A tyrosine stands out from a helix of the target, with leucines nearby and an extended stretch of backbone a little way off. The target is a phosphonate metabolism protein of the transferase hexapeptide repeat family, from Pseudomonadota, and the design facing it is a minibinder of 69 residues. Every structure and binding effect described here is computed, and none is measured.

The target sequence: MALDSAFRERRCAKRVIIGHDVWIGHGAVIMPGVEIGHGAIIGANAVITKDVLPYTVVAGVPAKRLRMRFSDTVIQCLLEMAWWNWPLDKIYKALPDMQNLPIEVFIGKWKEHLK

The starting binder: SNFPVKSLQWSPDGKEIFLTFDKRFSEREVEEIISIAKLMERDYGITPILEVNGRIYKIVKGGKVIVLN

Co-folded model of the target and the binder:
């Protein structure tokens, strides 16, 4: 898509773009121009040479996809919620649920706050 | 009032949360952000690390604030 290509063209200016809720293992190397999607997990000492899709676990040299963290439906919901953009006090209030609830229950409880 | 986070990252062990704010905030707003972070530490036992207005604040046990830069 032409619009999608324009967004990716900005990335080609040799910047690394790292999304929210990303876990980066110790010693990982991210090559210039790579975009790391929201919720991705980067294994320790991985060398990331290509974009990483949201909520994807990658590892190795060069890094390869090991698995998706959640079902496509759950990932879609988390991306729509974009809880990392919530006001800080709302994030504070939601932290116990993020840590203690099954992900589907958390989404169910908090997705009504999207409106 | 509301303080949108620019970037949110967890440490690998889940014990620290890194919060970066891109907007320039007043001194009063910074104090309010730190106050909320102190509640995170007090109530949930995590260690917030905040980057606000170019300074880095670490909130440790007891609500003590350490400036790292």
């Amino acid at each position: 898509m032409a619009l999608d290509s324009a967004f990716r063209e900005r990335r080609c200016a040799k910047r690394v773009i790292i999304g929210h809720d990303v876990w980066i293992g110790h010693g990982a190397v991210i090559m210039p121009g790579v975009e790391i999607g929201h919720g991705a997990i980067i294994g320790a000492n991985a060398v990331i040479t290509k974009d990483v899709l949201p909520y994807t676990v990658v590892a190795g040299v060069p890094a390869k996809r090991l698995r998706m963290r959640f079902s496509d439906t759950v990932i879609q919901c988390l991306l729509e919620m974009a809880w990392w953009n919530w006001p800080l006090d709302k994030i504070y209030k939601a932290l116990p649920d993020m840590q203690n609830l099954p992900i589907e229950v958390f989404i169910g409880k908090w997705k009504e706050h999207l409106k | 009032s509301n303080f949108p986070v620019k970037s949110l990252q967890w440490s690998p062990d889940g014990k620290e949360i890194f919060l970066t704010f891109d907007k320039r905030f007043s001194e009063r707003e910074v104090e309010e952000i730190i106050s909320i972070a102190k509640l995170m530490e007090r109530d949930y036992g995590i260690t917030p690390i905040l980057e606000v207005n170019g300074r880095i604040y670490k909130i440790v046990k007891g609500g003590k604030v350490i400036v790292l830069n």

At the outset, the binder's first helix surrounds that tyrosine, target Y92, and reaches target L88 and L95. Its first strand runs beside target H20 to W23. Each trial makes one replacement in the binder and is compared with the incumbent, the best design so far.

What does D43V do in the binder's helix? It makes the design less likely to bind, by the model. The aspartate forms a hydrogen bond with target Y92, whereas valine has no polar group to offer and only grazes that residue. Binder W10 gains a hydrogen bond and packing with target D21, apparently too little to compensate, and D43 stays.

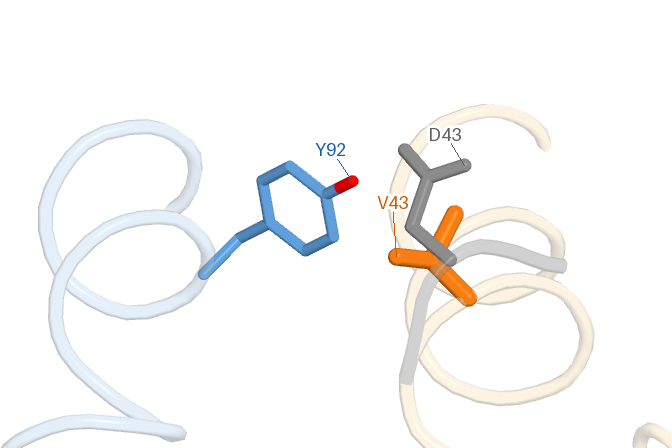
D43V is shown beside target Y92, with the old side chain in gray, the new one in orange and the target in blue. In every panel, a dashed line is a polar contact in that particular model; only those that persist from model to model count as bonds in the text.

How does L39V fare, one turn earlier? The calculation disfavors it. Leucine rests against target Y92, and with valine the model cannot place the binder reliably. Valine is shorter and less suited to helices, so lost reach or a weakened helix could be responsible.

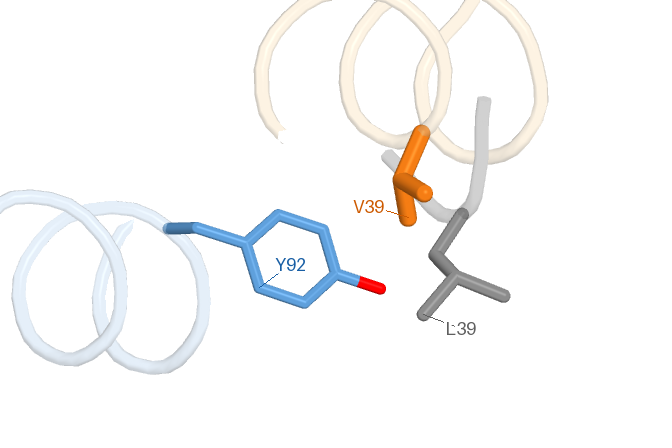
L39V is shown with target Y92.

What if a binder loop acquires an aromatic ring, through G14F? The predicted likelihood of binding is about the same. Glycine only brushes target W23, while phenylalanine lies against target Q99 and hydrogen-bonds to it through the backbone. Binder V5 also gains target I91, but binder W10 loses target W23 and binder I36 loses target D89. The changes seem to cancel, and glycine is kept.

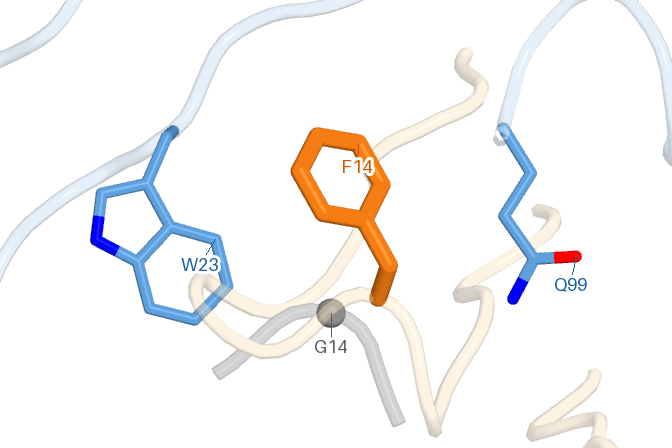
G14F appears with target W23 and Q99.

Does N2H, near the binder's amino terminus, make a difference? The calculation has no real preference. Histidine leans on target P87 just as asparagine does, which suggests that either polar side chain serves in this loop. The incumbent stands.

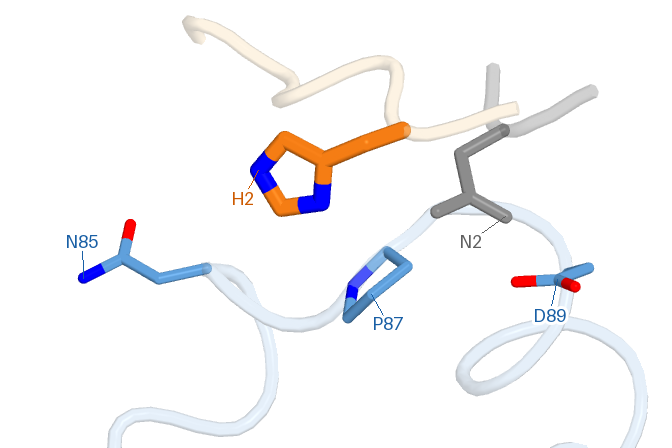
N2H is drawn with target N85, P87 and D89.

What follows from I36N in the helix? The design is far less likely to bind, by the model. Isoleucine spans target L88, D89 and Y92, and the asparagine variant has no dependable bound arrangement. An amide is costly to remove from water without hydrogen-bond partners, which probably makes it a poor match for this largely nonpolar patch.

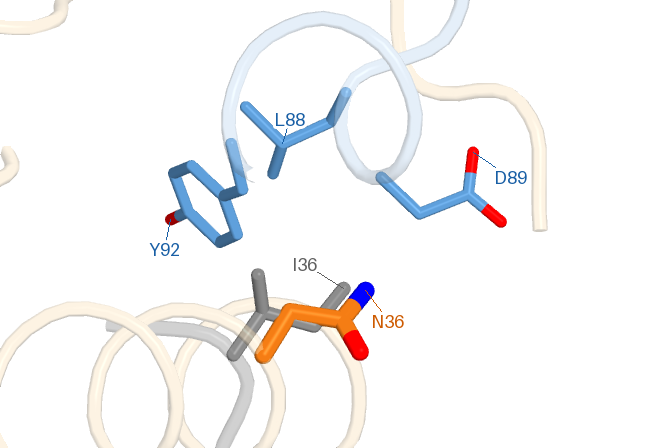
I36N is shown with target L88, D89 and Y92.

How does the binder's first strand respond to S11D? The computed outlook hardly moves. Serine scarcely reaches target W23; aspartate settles against it, and binder D43 adds packing on target Y92. Binder W10 gives up its own contact with W23, however, so this looks like an exchange of partners. Serine remains.

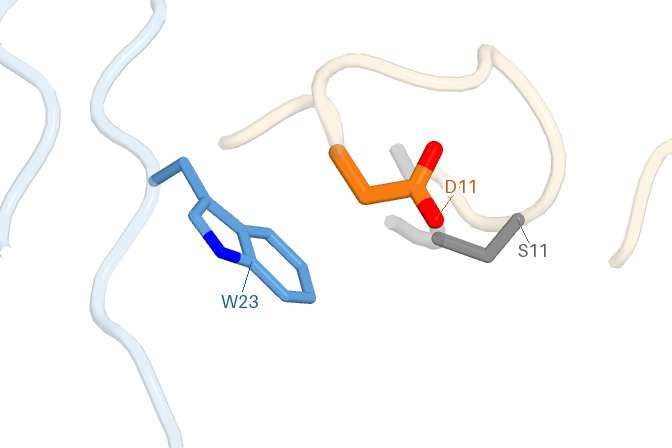
S11D appears beside target W23.

What comes of trimming the same strand with Q9A? By the model, binding is about as likely as before. Glutamine lightly touches target I18, G19 and V22, while alanine sits against target D21. Binder W10 gains a backbone hydrogen bond to D21 and cedes target W23 to binder S11 and P12, and binder I36 loses target D89 and Y92. Gains along the strand may be offset at the helix, and the replacement is not kept.

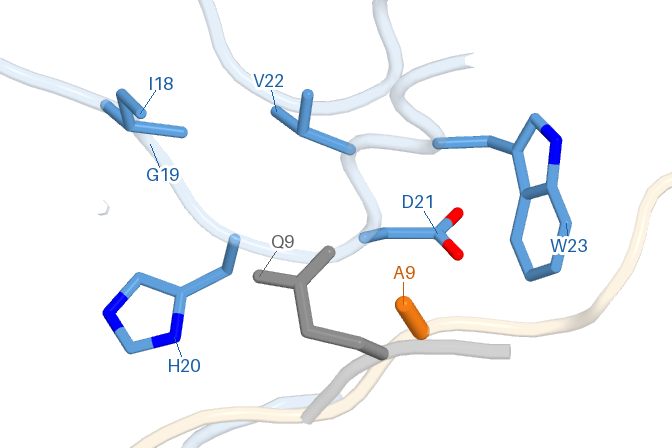
Q9A is drawn with the target stretch from I18 to W23.

What about P4R, in the binder's opening loop? The calculation favors it, and it joins the incumbent. Proline has only a glancing contact with target W86, and arginine an equally faint one with target N85, so the contacts do not explain the gain. Removing proline's constraint on the backbone, or adding a long, charged side chain, might suit this loop.

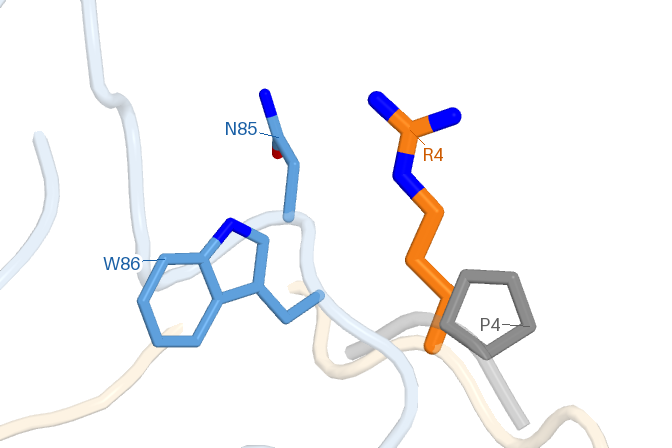
P4R is shown with target N85 and W86.

With R4 in place, how does G14I turn out? It is strongly disfavored by the calculation. Glycine here skims target Q99, and isoleucine finds no lasting contact with the target. Size alone is an unlikely cause, since phenylalanine is tolerated in the earlier trial. Isoleucine branches right beside the backbone and may hinder the shape this loop needs.

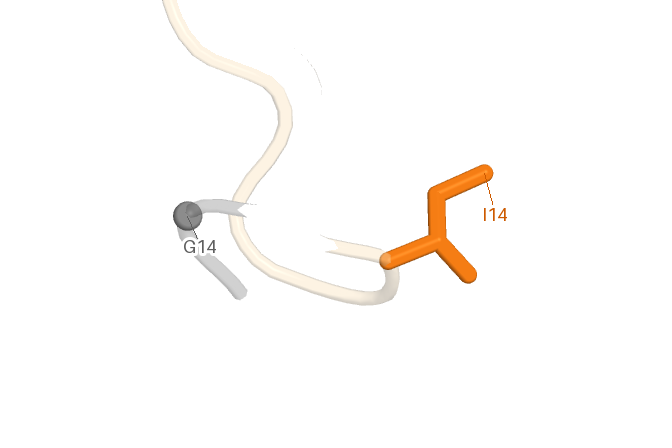
G14I is shown with the old binder laid onto the new pose.

What happens when V5W enlarges a side chain in the opening loop? Binding becomes much less likely, by the model. Valine sits just within reach of target H20, W84, L88 and I91, and with tryptophan no trustworthy placement emerges. Light contacts need not mean spare room: a position with neighbors all around may be too tight for an indole ring.

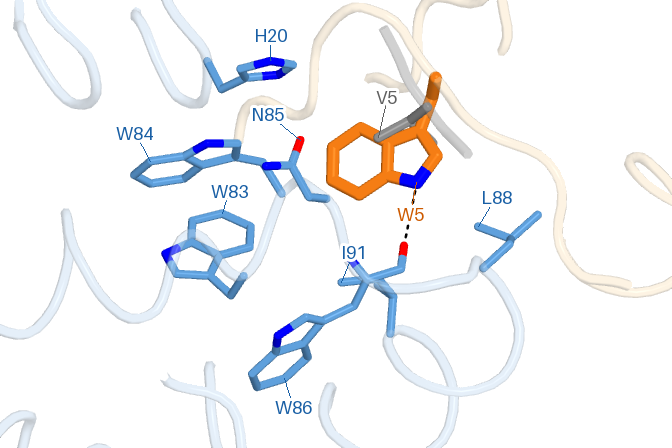
V5W is drawn among target H20, W83, W84, L88 and I91.

Back on the helix, what is the effect of M40V? This replacement is disfavored by the calculation. Methionine stretches across target L88, Y92 and L95, while valine keeps Y92 and L95 but misses L88. Binder F21 also loses L88, although binder F3 gains it. The patch seems to call for methionine's long, flexible, nonpolar chain.

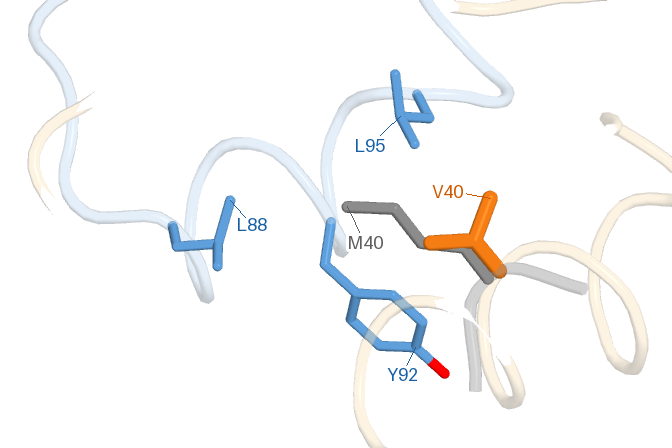
M40V appears with target L88, Y92 and L95.

Does the opening loop register F3L? The model rates the two designs about alike. Either residue makes a backbone-to-backbone hydrogen bond with target L88, an interaction that requires no particular side chain. Binder F21 slips off L88 at no evident cost, and the incumbent keeps F3.

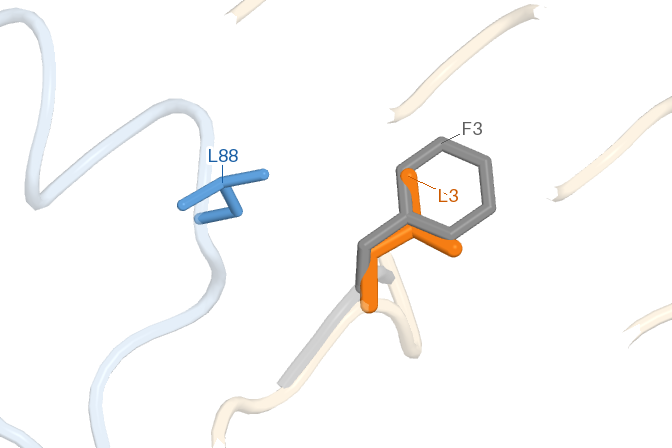
F3L is shown beside target L88.

Where does R4W lead? It gives a design less likely to bind, by the model. Arginine hardly meets target N85, whereas tryptophan lies across target N85, W86 and P87. Meanwhile binder L8 loses its backbone hydrogen bond to target H20. The added packing may come at the expense of the strand's alignment, and arginine is retained.

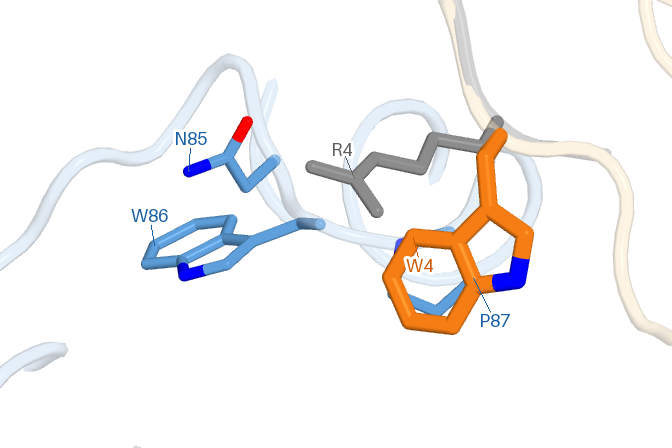
R4W is drawn with target N85, W86 and P87.

What if M40D brings a charge into the helix? The calculation disfavors the change. Of methionine's partners, target L88, Y92 and L95, aspartate keeps only Y92. That tyrosine also loses its packing with binder L39 and its hydrogen bonds with binder D43 and Y44. Binder F3, L19 and I46 pick up target L88, Y92 and Q99 respectively, but, as with valine, the loss of nonpolar reach seems to matter more.

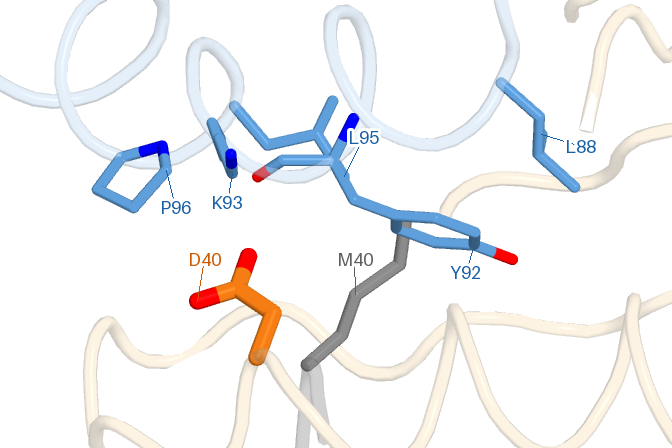
M40D is shown with target L88, Y92, K93, L95 and P96.

How does Y44L compare, a turn further along? It is more likely to bind, by the model, and becomes the incumbent. Tyrosine hydrogen-bonds to the backbone of target Y92 and presses against target Y92, L95 and P96. Leucine keeps only L95 and P96, while binder D43 now packs against Y92. A compact aliphatic side chain may fit this corner well enough to outweigh the lost hydrogen bond.

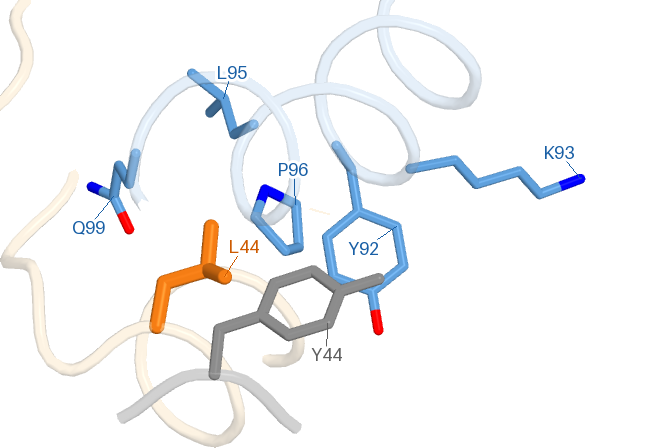
Y44L appears with target Y92, K93, L95, P96 and Q99.

On a binder carrying R4 and L44, what does I36Y do? It is disfavored by the calculation. Tyrosine contacts target L88 and D89, as isoleucine now does. Binder F3 and I33 gain target L88 and binder M40 gains target L95, but binder D43 loses its packing on target Y92. The contacts offer no clear explanation, though this result and I36N together suggest a preference for a nonpolar side chain of moderate size.

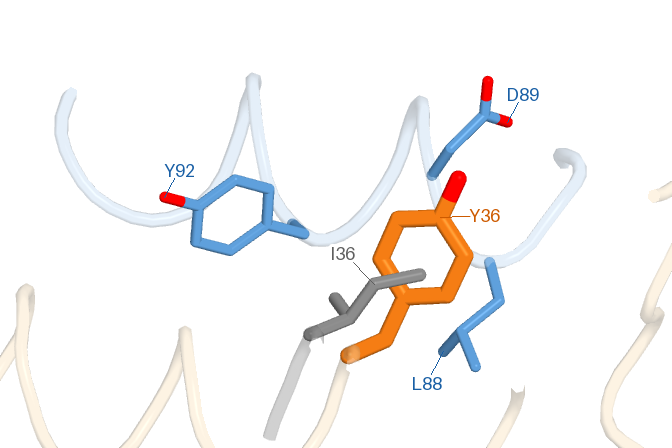
I36Y is drawn with target L88 and D89.

What does P12L bring to the loop just past the first strand? The design is far more likely to bind, by the model, and takes over as incumbent. Proline rests on target G25 and H26. Leucine covers target G25 and G43 and forms a backbone-to-backbone hydrogen bond with target I24, and binder W10 gains such a bond with I24 too. Proline lacks the backbone amide hydrogen that leucine can donate, so the replacement plausibly lets the strand pairing run further.

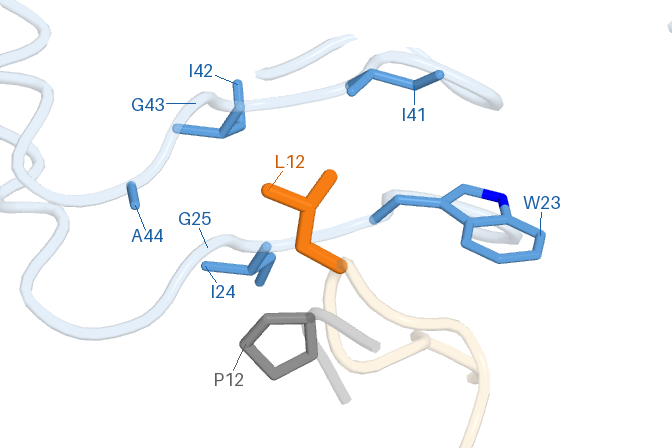
P12L is shown with target W23 to G25 and I41 to A44.

And within that strand, how does W10M fare? The calculation disfavors it, so tryptophan stays. Methionine preserves the backbone bonds to target V22 and I24 and the contact with target W23. It loses tryptophan's hydrogen bond to target D21 and its packing on target D21 and L95. The indole appears to contribute both a broad surface and a hydrogen-bond donor.

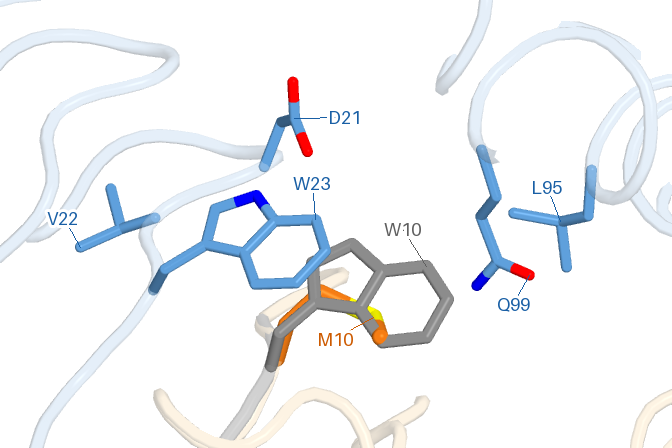
W10M appears with target D21, V22, W23, L95 and Q99.

The best design overall carries P4R, Y44L and P12L. By the model it is far more likely to bind than the starting design, and its interface is predicted with confidence.

Its sequence: SNFRVKSLQWSLDGKEIFLTFDKRFSEREVEEIISIAKLMERDLGITPILEVNGRIYKIVKGGKVIVLN

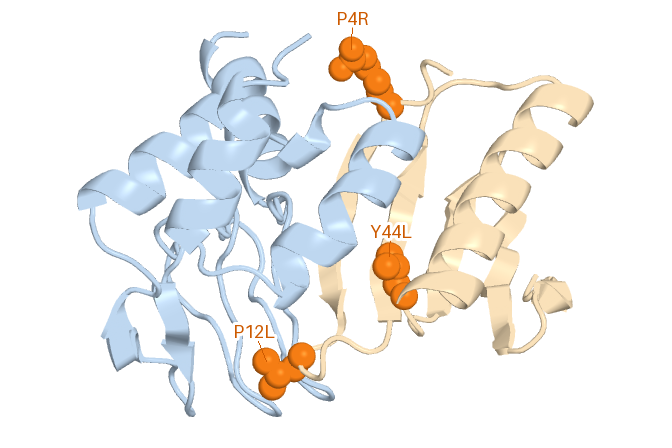
The whole final complex is shown with the target in pale blue, the binder in pale orange and the side chains that differ from the start as orange spheres.

What, then, does this target want from a binder? The predictions favor a strand whose backbone pairs along target H20 to I24, using binder K6, L8, W10 and L12. At binder position 12 they strongly prefer leucine to proline, probably for its free backbone amide. At position 10 they prefer tryptophan, which reaches target D21, W23 and L95. Binder L8 covers target W83 and I91, though no trial tests it.

They also favor a nonpolar helical face against target L88, Y92, L95 and P96: isoleucine at binder position 36, leucine at 39 and 44, and the long methionine at 40, with D43 supplying a hydrogen bond to Y92. At binder position 4 they prefer arginine, which in the final complex hydrogen-bonds to the backbone of target N85 and rests on target P87. Binder positions 2, 3, 9 and 11 each tolerate the one alternative tried.

The predictions weigh against valine at binder positions 39, 40 or 43, short polar side chains at 36 or 40, large aromatic rings at 4, 5 or 36, and isoleucine at 14. Added contact alone does not reliably improve the computed outcome; the model appears to reward side chains that fit their place while keeping the backbone pairing intact.